# Fitting a minibinder to very short patch repair endonuclease

A surface that mixes charged side chains, exposed backbone and a few hydrophobic groups poses a chemical problem: a binder must cover the nonpolar parts while replacing the hydrogen bonds that the polar parts make with water. Such a site on bacterial very short patch repair endonuclease, a DNA repair enzyme, was the target of a 63-residue minibinder. All structures and effects on binding described here were computational judgments of modelled interfaces, not measurements.

Target sequence: MTDTLNKVRRSKNMAAVKSHNTKPELIIRSALYSAGYRYRLHVKKLPGKPDIVLTRYQSVIFINGCFWHGHSCHLFRWPKTRQEYWKKKIGRNIYNDRKNTELLKSNWRIGIIWECALRGKSQIPLKNILTQIDDWLISDLPATEIQGQEVTNK

Starting binder: PPAAAVRSLKRILKFSDADAAQFRRAAERGGSGEGYEELLRKLKTPEDYRVIDRIYRKYFLRQ

Here is the predicted structure of the unmutated complex.
């Protein structure tokens, strides 16, 4: 391969993400942009309004809050109050997630990145998340799901 | 596998079957020259070059 193909874009500056409250989607968007990806946000009314649309790769990415989407991880706990409200609300979100996935599958490859991968004791290095995204985007796999590492309780 | 690389080239870079086969042959020979320079001339943007490099590294080069 030539020098042009060996040129590797220098990856990001994780130090630039020092805020404790930086939104997970901003972390991923910034990292992808720095890696040389170009994407669109909310360009079309796609089912579920994916957080990131990579049209060139026929791919969309959802960045899901673990509580809001009922993820089976340590970040999800049922609220102590208004239990019927929350059961209905989160149940509806899970149903909508499945419906939107079915609507998208005919035309789009679907990636999901869970909040637990990006923060807390289950987080994994951002470089590893980007590597998994990059490998998936150039693969022929129709979907990927990136979540936090297993947390061992003592 | 090389067939997955062909599918990705066609999906992402809109390569024809002929161009994807040409890339595959060049990549399997370690990028040994002739037709692959013609193929690289068909790339238009920096992202095109990055995609080619990533596909080559994923499917034809082991590190």
């Amino acid at each position: 391969m030539t020098d042009t193909l060996n040129k590797v874009r220098r990856s990001k500056n994780m130090a630039a993400v020092k805020s404790h409250n930086t939104k997970p989607e901003l972390i991923i968007r910034s990292a992808l942009y720095s890696a040389g990806y170009r994407y669109r946000l909310h360009v079309k009314k796609l089912p579920g309004k994916p957080d990131i649309v990579l049209t060139r790769y026929q791919s969309v990415i959802f960045i899901n809050g673990c509580f809001w989407h009922g993820h089976s991880c340590h970040l999800f706990r049922w609220p102590k109050t208004r239990q019927e409200y929350w059961k209905k609300k989160i149940g509806r979100n899970i149903y909508n997630d499945r419906k939107n996935t079915e609507l998208l599958k005919s035309n789009w490859r679907i990636g999901i990145i869970w909040e637990c991968a990006l923060r807390g004791k289950s987080q994994i290095p951002l470089k590893n998340i980007l590597t998994q995204i990059d490998d998936w985007l150039i693969s022929d796999l129709p979907a990927t799901e990136i979540q936090g590492q297993e947390v061992t309780n003592k | 596998p090389p067939a997955a690389a062909v599918r990705s080239l066609k999906r992402i870079l809109k390569f024809s079957d002929a161009d994807a086969a040409q890339f595959r042959r060049a990549a399997e020979r370690g990028g040994s020259g002739e037709g692959y320079e013609e193929l690289l001339r068909k790339l238009k943007t920096p992202e095109d070059y990055r995609v080619i490099d990533r596909i080559y590294r994923k499917y034809f080069l082991r590190q």

The binder met the target with helices 1 and 4. Each variant was made from, and compared with, the best design so far, called the working design.

## The two contacting helices

According to the model, I12→Y with L13→W probably impaired recognition of the target severely. In helix 1, I12 had rested against the target's R56, Y57 and I138, while L13 only grazed R56. The variant could not be placed reliably. Two bulky rings may have crowded the interface, but their effects were not separable.

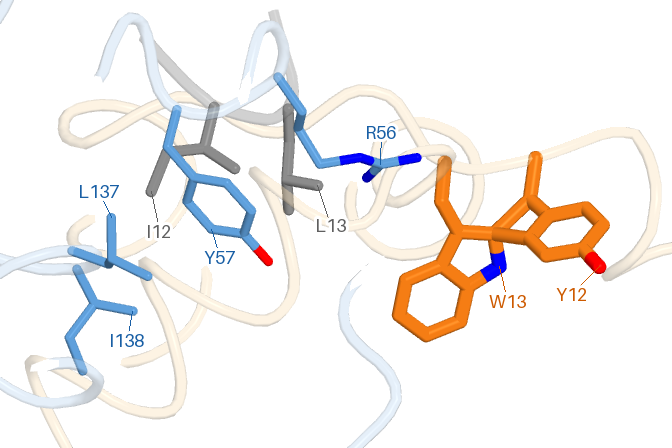
I12→Y and L13→W overlaid on the earlier pose near target R56, Y57 and I138, with old side chains gray, new ones orange and target residues blue. Dashes in these pictures mark polar contacts in a single prediction; the text counts only contacts that most of the models share.

Relative to the working design, D53→L made a poorer predicted binder. Neither side chain at this helix 4 position kept steady contact with the target, so the contacts did not explain the loss.

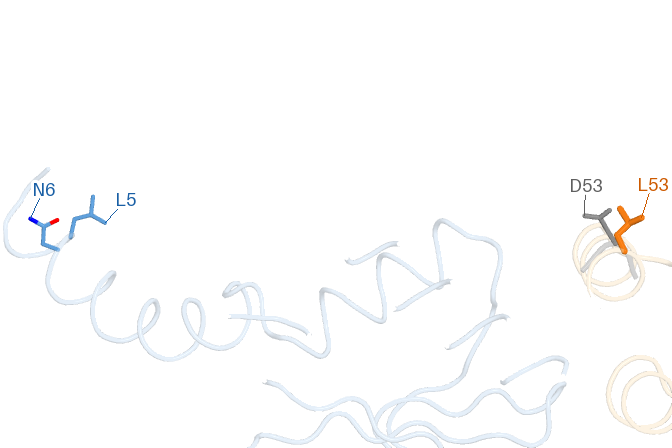
D53→L, with target L5 and N6.

The replacements R11→L and D53→L together compromised predicted affinity. In helix 1, R11 had hydrogen bonded to the backbone of target Y57, L137 and S139 and lain against Q58 and R109. A leucine side chain cannot donate such bonds, and no dependable pose emerged, although D53→L was already unfavorable alone.

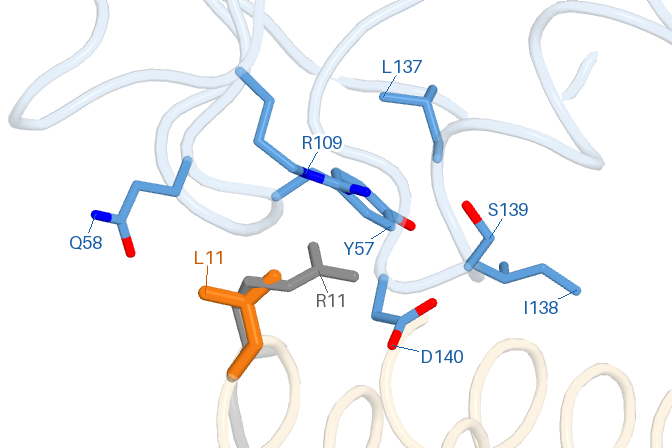
R11→L, with target Y57, R109, L137 and S139.

In the model, Y56→S probably weakened recognition greatly, leaving the binding mode uncertain. The binder's Y56, in helix 4, had no lasting target contact. Its ring may have supported the binder's own fold, but the interface offered no explanation.

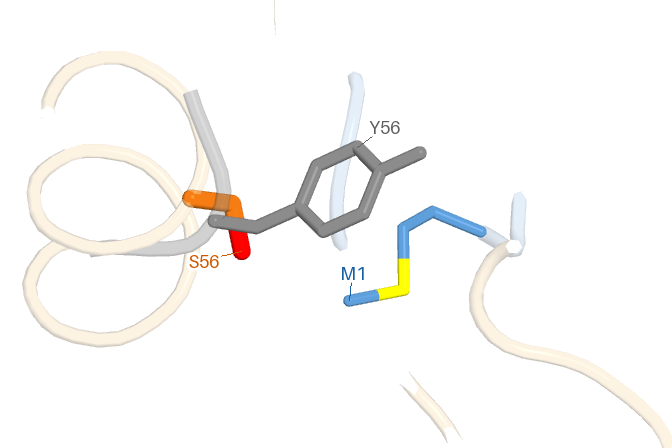
Y56→S overlaid on the earlier pose, with target M1.

Compared with the working design, D48→E with R54→M made a better predicted binder. In helix 4, the longer E48 kept the salt bridge to target R56. M54 lay against target D134 and I138 as arginine had, but without the salt bridge to D134. The binder's R50 gained packing and a hydrogen bond to the backbone of target A35, and its Y59 a bond to the backbone of I138. Methionine plausibly suited the nonpolar I138, though neither replacement was tested alone. Both were carried forward.

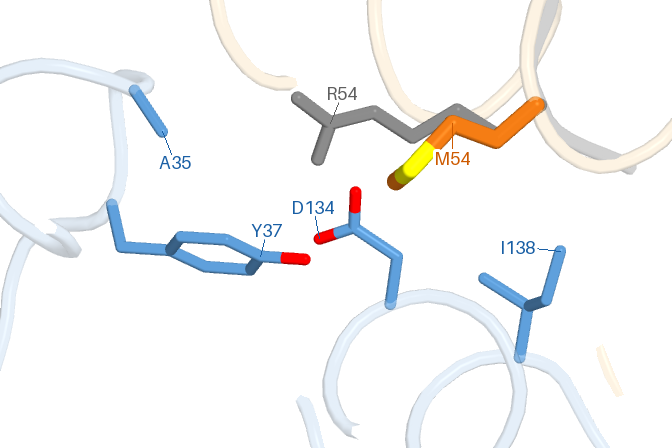
R54→M, with target A35, Y37, D134 and I138.

## Position 11 and the target backbone

The replacements R7→N and R11→M sharply reduced predicted affinity, and the model settled on no clear pose. In helix 1, R7 had formed a salt bridge with target D140, which neutral asparagine could not reproduce. Methionine approached the length of R11 but lacked its hydrogen bond donors. Either loss could have mattered.

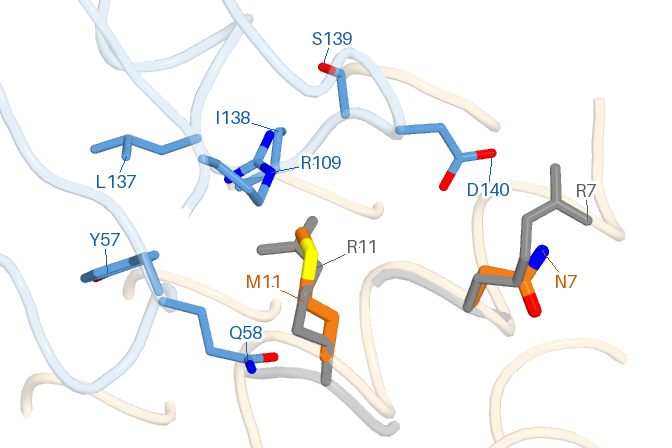
R7→N and R11→M overlaid on the earlier pose, with target L137, S139 and D140.

By the model's account, R11→H with R50→V probably damaged recognition badly. In helix 4, R50 had hydrogen bonded to target Y37 and the A35 backbone and paired with D134. Valine could do none of this, and histidine was probably too short to reach the backbone partners of R11. No convincing complex was obtained.

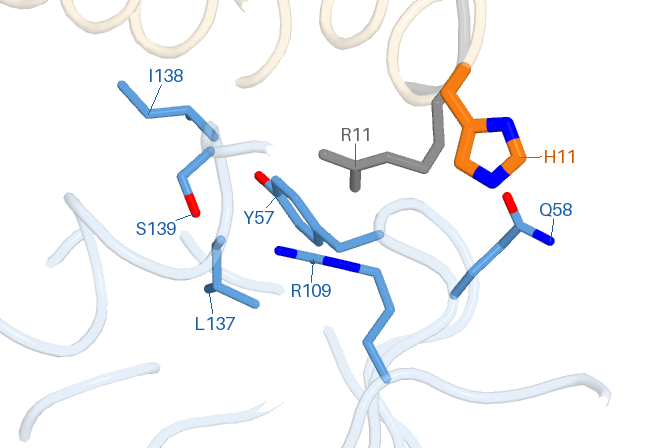
R11→H overlaid on the earlier pose, with target Y57, L137 and S139.

Against the working design, R11→H with K58→L gave a far poorer predicted binder, again without a reliable pose. K58, in helix 4, had leaned on target I138, a contact that leucine might in principle have kept. Suspicion therefore fell on position 11, without proof.

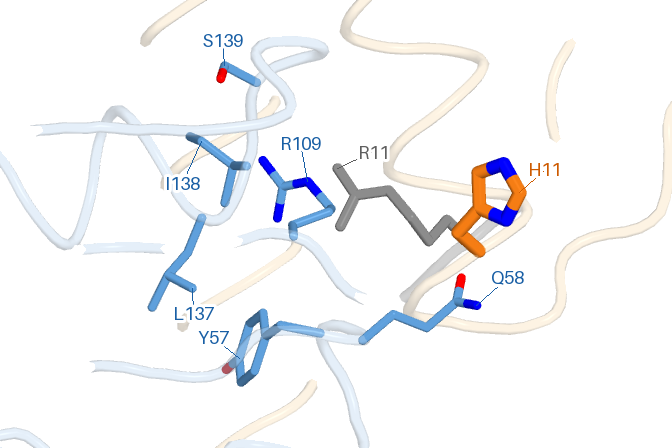
R11→H overlaid on the earlier pose, with target Q58, R109 and I138.

The pair R11→M and E48→V heavily compromised predicted affinity. It removed the groups that bonded to the target backbone from helix 1 and paired with target R56 from helix 4. The model could not dock this variant with confidence, and the cost could not be divided between the replacements.

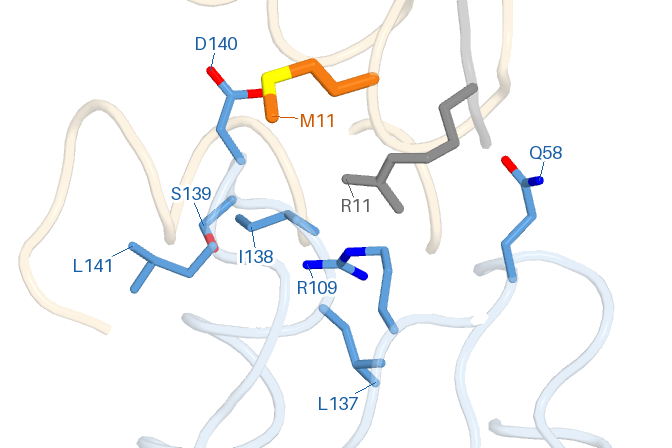
R11→M overlaid on the earlier pose, with target R109, L137 and S139.

## The middle of helix 1 and the start of helix 4

According to the model, A4→Q with L13→Y probably impaired recognition severely. Both lay in helix 1 at the margin of the interface, A4 brushing target D140 and L13 brushing R56. Those light contacts hardly explained the loss of a defined pose, although larger side chains may have disturbed the packing.

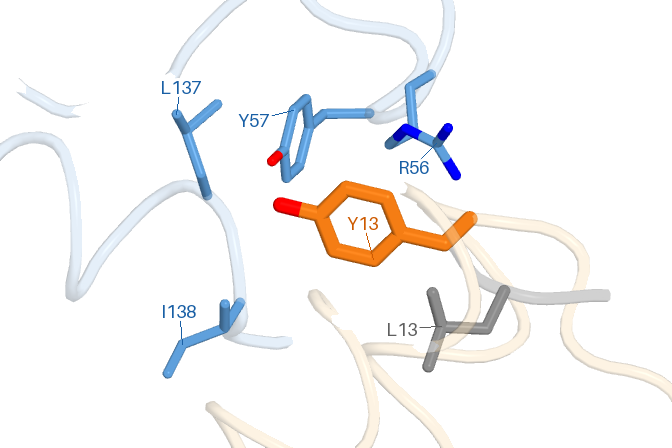
L13→Y overlaid on the earlier pose, with target R56, Y57 and I138.

Relative to the working design, I12→T made a much poorer predicted binder, with no trustworthy pose. Threonine retained the branching of isoleucine but was smaller and polar. The result suggested that the pocket formed by target R56, Y57 and I138 needed a well-fitted hydrocarbon side chain.

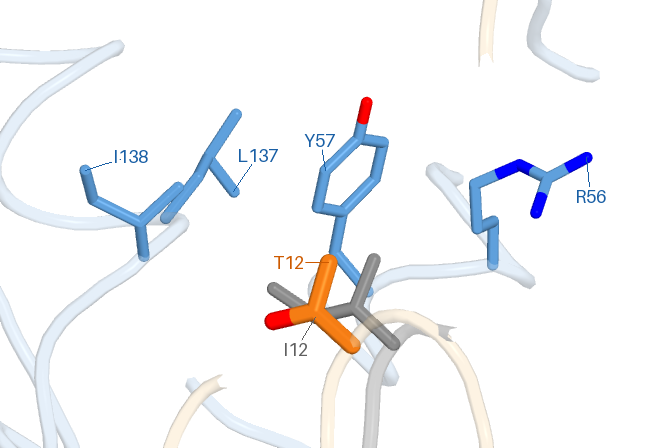
I12→T overlaid on the earlier pose, with target R56, Y57 and I138.

The Y49→R replacement raised predicted affinity and was carried forward. Neither residue at this helix 4 position touched the target consistently, so the contacts left the gain unexplained.

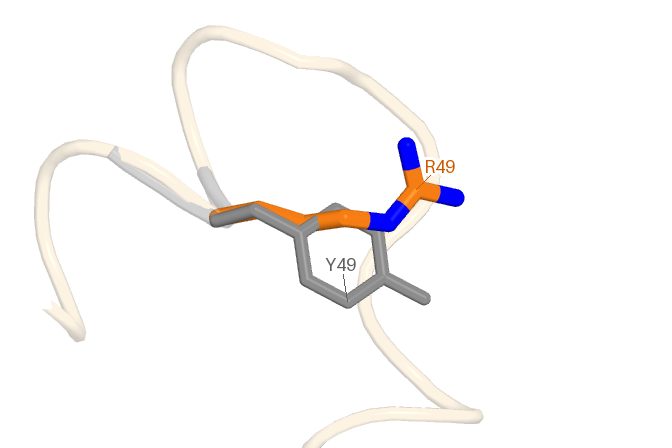
Y49→R, with no target residue close enough to be drawn.

In the model, R11→Q with I12→F probably weakened recognition greatly. Glutamine could donate hydrogen bonds but had less reach than arginine, and phenylalanine put a rigid ring where isoleucine had fitted against target R56, Y57 and I138. Either might account for the unresolved binding mode.

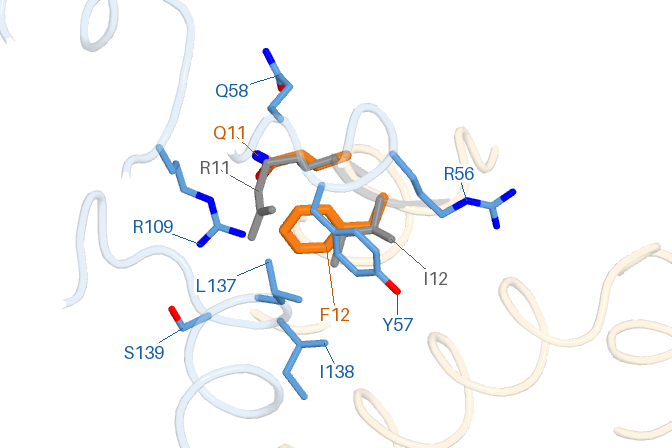
R11→Q and I12→F, with target R56, Y57, L137 and I138.

Compared with the working design, R11→K made a far poorer predicted binder. Lysine kept the positive charge near target R109 but lost the packing there and the hydrogen bonds to the backbone of Y57, L137 and S139. The binder's E47 also lost its packing on target Y57, and a new salt bridge from binder K58 to target D135 did not compensate. This single replacement implied that charge was insufficient, and that arginine's broad guanidinium group, able to donate in several directions, was what suited the site.

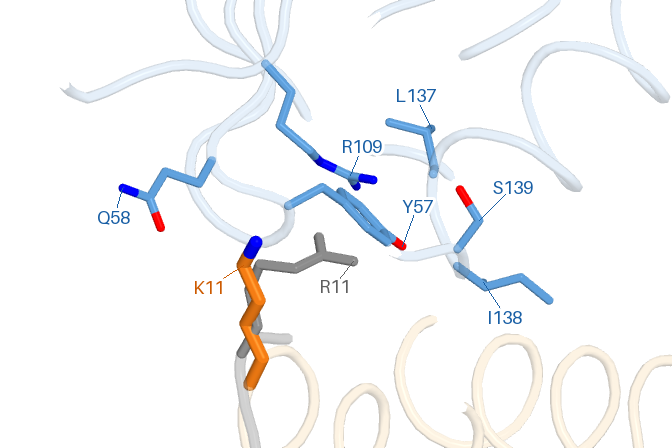
R11→K, with target Y57, R109, L137 and S139.

## Helix 4 and its charged partners

The replacements R50→Q and M54→R lowered predicted affinity. Q50 only skimmed target A35 and G36, giving up arginine's bonds to A35, Y37 and D134. R54 paired with D134 instead and lay against Y37 and I138, while the binder's E47 and E48 lost packing on target Y57 and R56, respectively. Supplying the salt bridge from position 54 apparently did not make up for these losses.

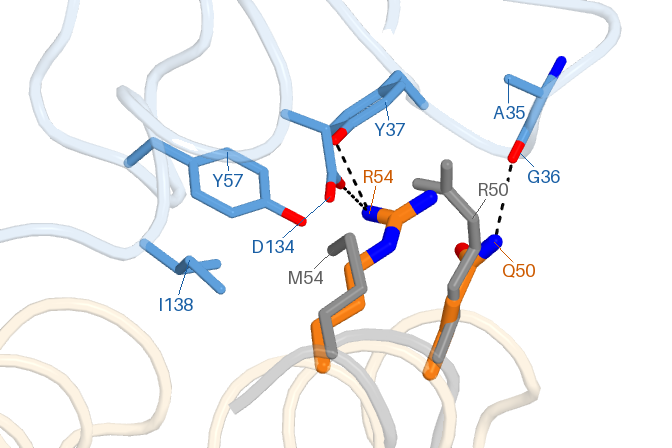
R50→Q and M54→R, with target A35, Y37, D134 and I138.

By the model's account, E47→V probably damaged recognition badly. E47 had formed a salt bridge with target R56 and a hydrogen bond with Y57, packing against both. Valine kept only the packing on R56, and the neighboring E48 lost its own hold on that residue. The binder's I12 backbone gained a hydrogen bond to R56, to little avail. The carboxylate at 47 may thus have positioned R56 for both glutamates.

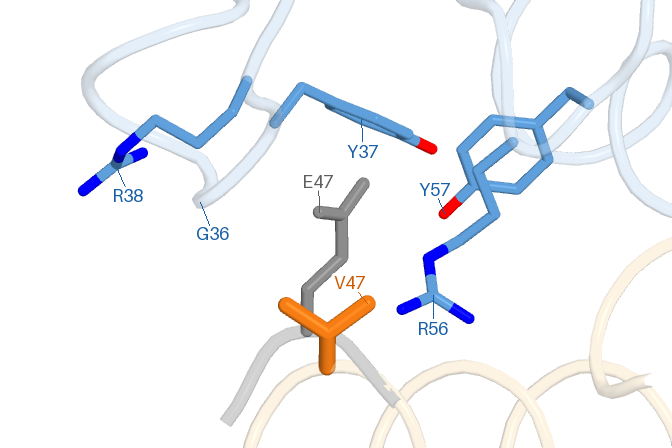
E47→V, with target R38, R56 and Y57.

## Helix 1 along the target's I138–D140 segment

Against the working design, A4→V with S8→A gave a better predicted binder. Where A4 had scarcely reached target D140, valine packed against both S139 and D140. A8 exchanged serine's hydrogen bond to the I138 backbone for nonpolar contact with that residue. In the binder, K58 gained packing and a salt bridge with target D135, and Y59 settled against I138, although R11 lost its bond to the Y57 backbone. Closer packing and alanine's preference for helices may both have helped. The two replacements, tested only together, were carried forward.

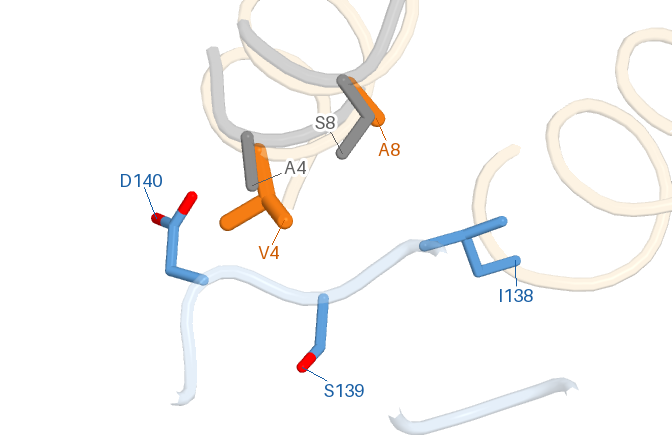
A4→V and S8→A, with target I138, S139 and D140.

The pair V4→H and R11→K sharply reduced predicted affinity and yielded no secure pose. Histidine put a polar ring where valine had met target S139 and D140. Lysine at 11 had already been very costly alone, so little could be inferred about position 4.

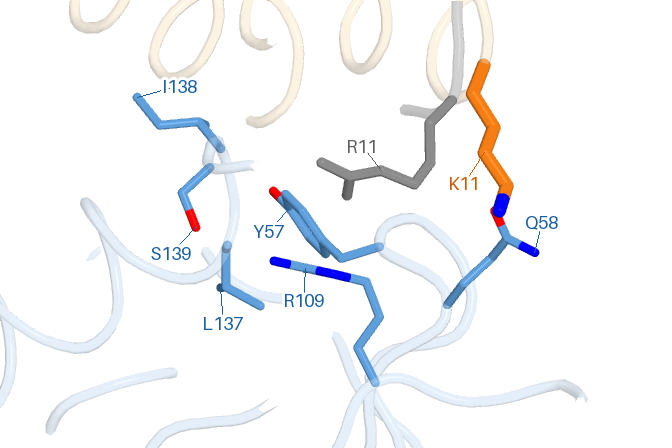
R11→K overlaid on the earlier pose, with target R109, L137 and S139.

According to the model, V4→K with R11→Y probably impaired recognition severely. Lysine might have paired with target D140, but tyrosine's single hydroxyl was unlikely to reproduce arginine's bonds to the L137 and S139 backbone. The binder's placement was too uncertain to confirm either idea.

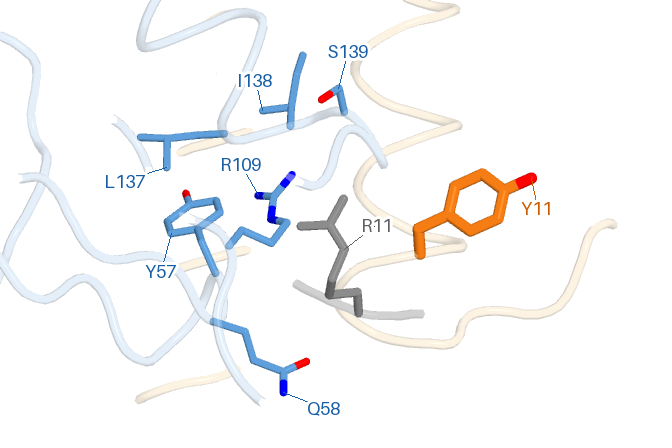
R11→Y, with target Q58, R109, L137 and S139.

## The complete interface

The best design carried A4→V, S8→A, D48→E, Y49→R and R54→M. It was predicted to bind far better than the starting design, with a confidently modelled interface.

Final binder: PPAVAVRALKRILKFSDADAAQFRRAAERGGSGEGYEELLRKLKTPEERRVIDMIYRKYFLRQ

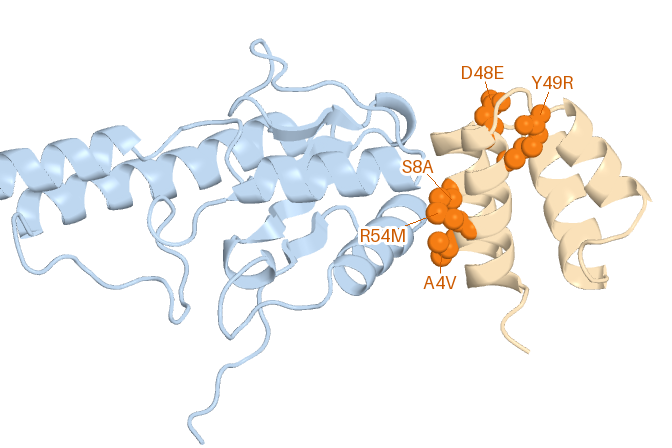
The final complex, with the target pale blue, the binder pale orange and side chains that differ from the start as orange spheres.

The predictions favored a nonpolar center around target I138 and Y57, covered by the binder's A8, I12, V51, M54, I55 and Y59, with V4 extending the contact to S139 and D140. Polar groups surrounded it. The clearest preferences were for arginine at 11, bonding to the backbone of target L137 and S139, isoleucine at 12, and glutamate at 47, engaging target R56 and Y57. With less direct evidence, the predictions also favored glutamate at 48 for target R56, arginine at 50 for A35, Y37 and D134, and positive charges at 7 and 58 for D140 and D135.

They argued against replacing R11, even with lysine, against a smaller polar residue at 12, and against removing the charge at 47. Aromatic rings at 12 or 13 appeared only in unfavorable pairs. Away from the contacts, the predictions favored R49, D53 and Y56 in the binder, so a position that did not touch the target was not necessarily free to change.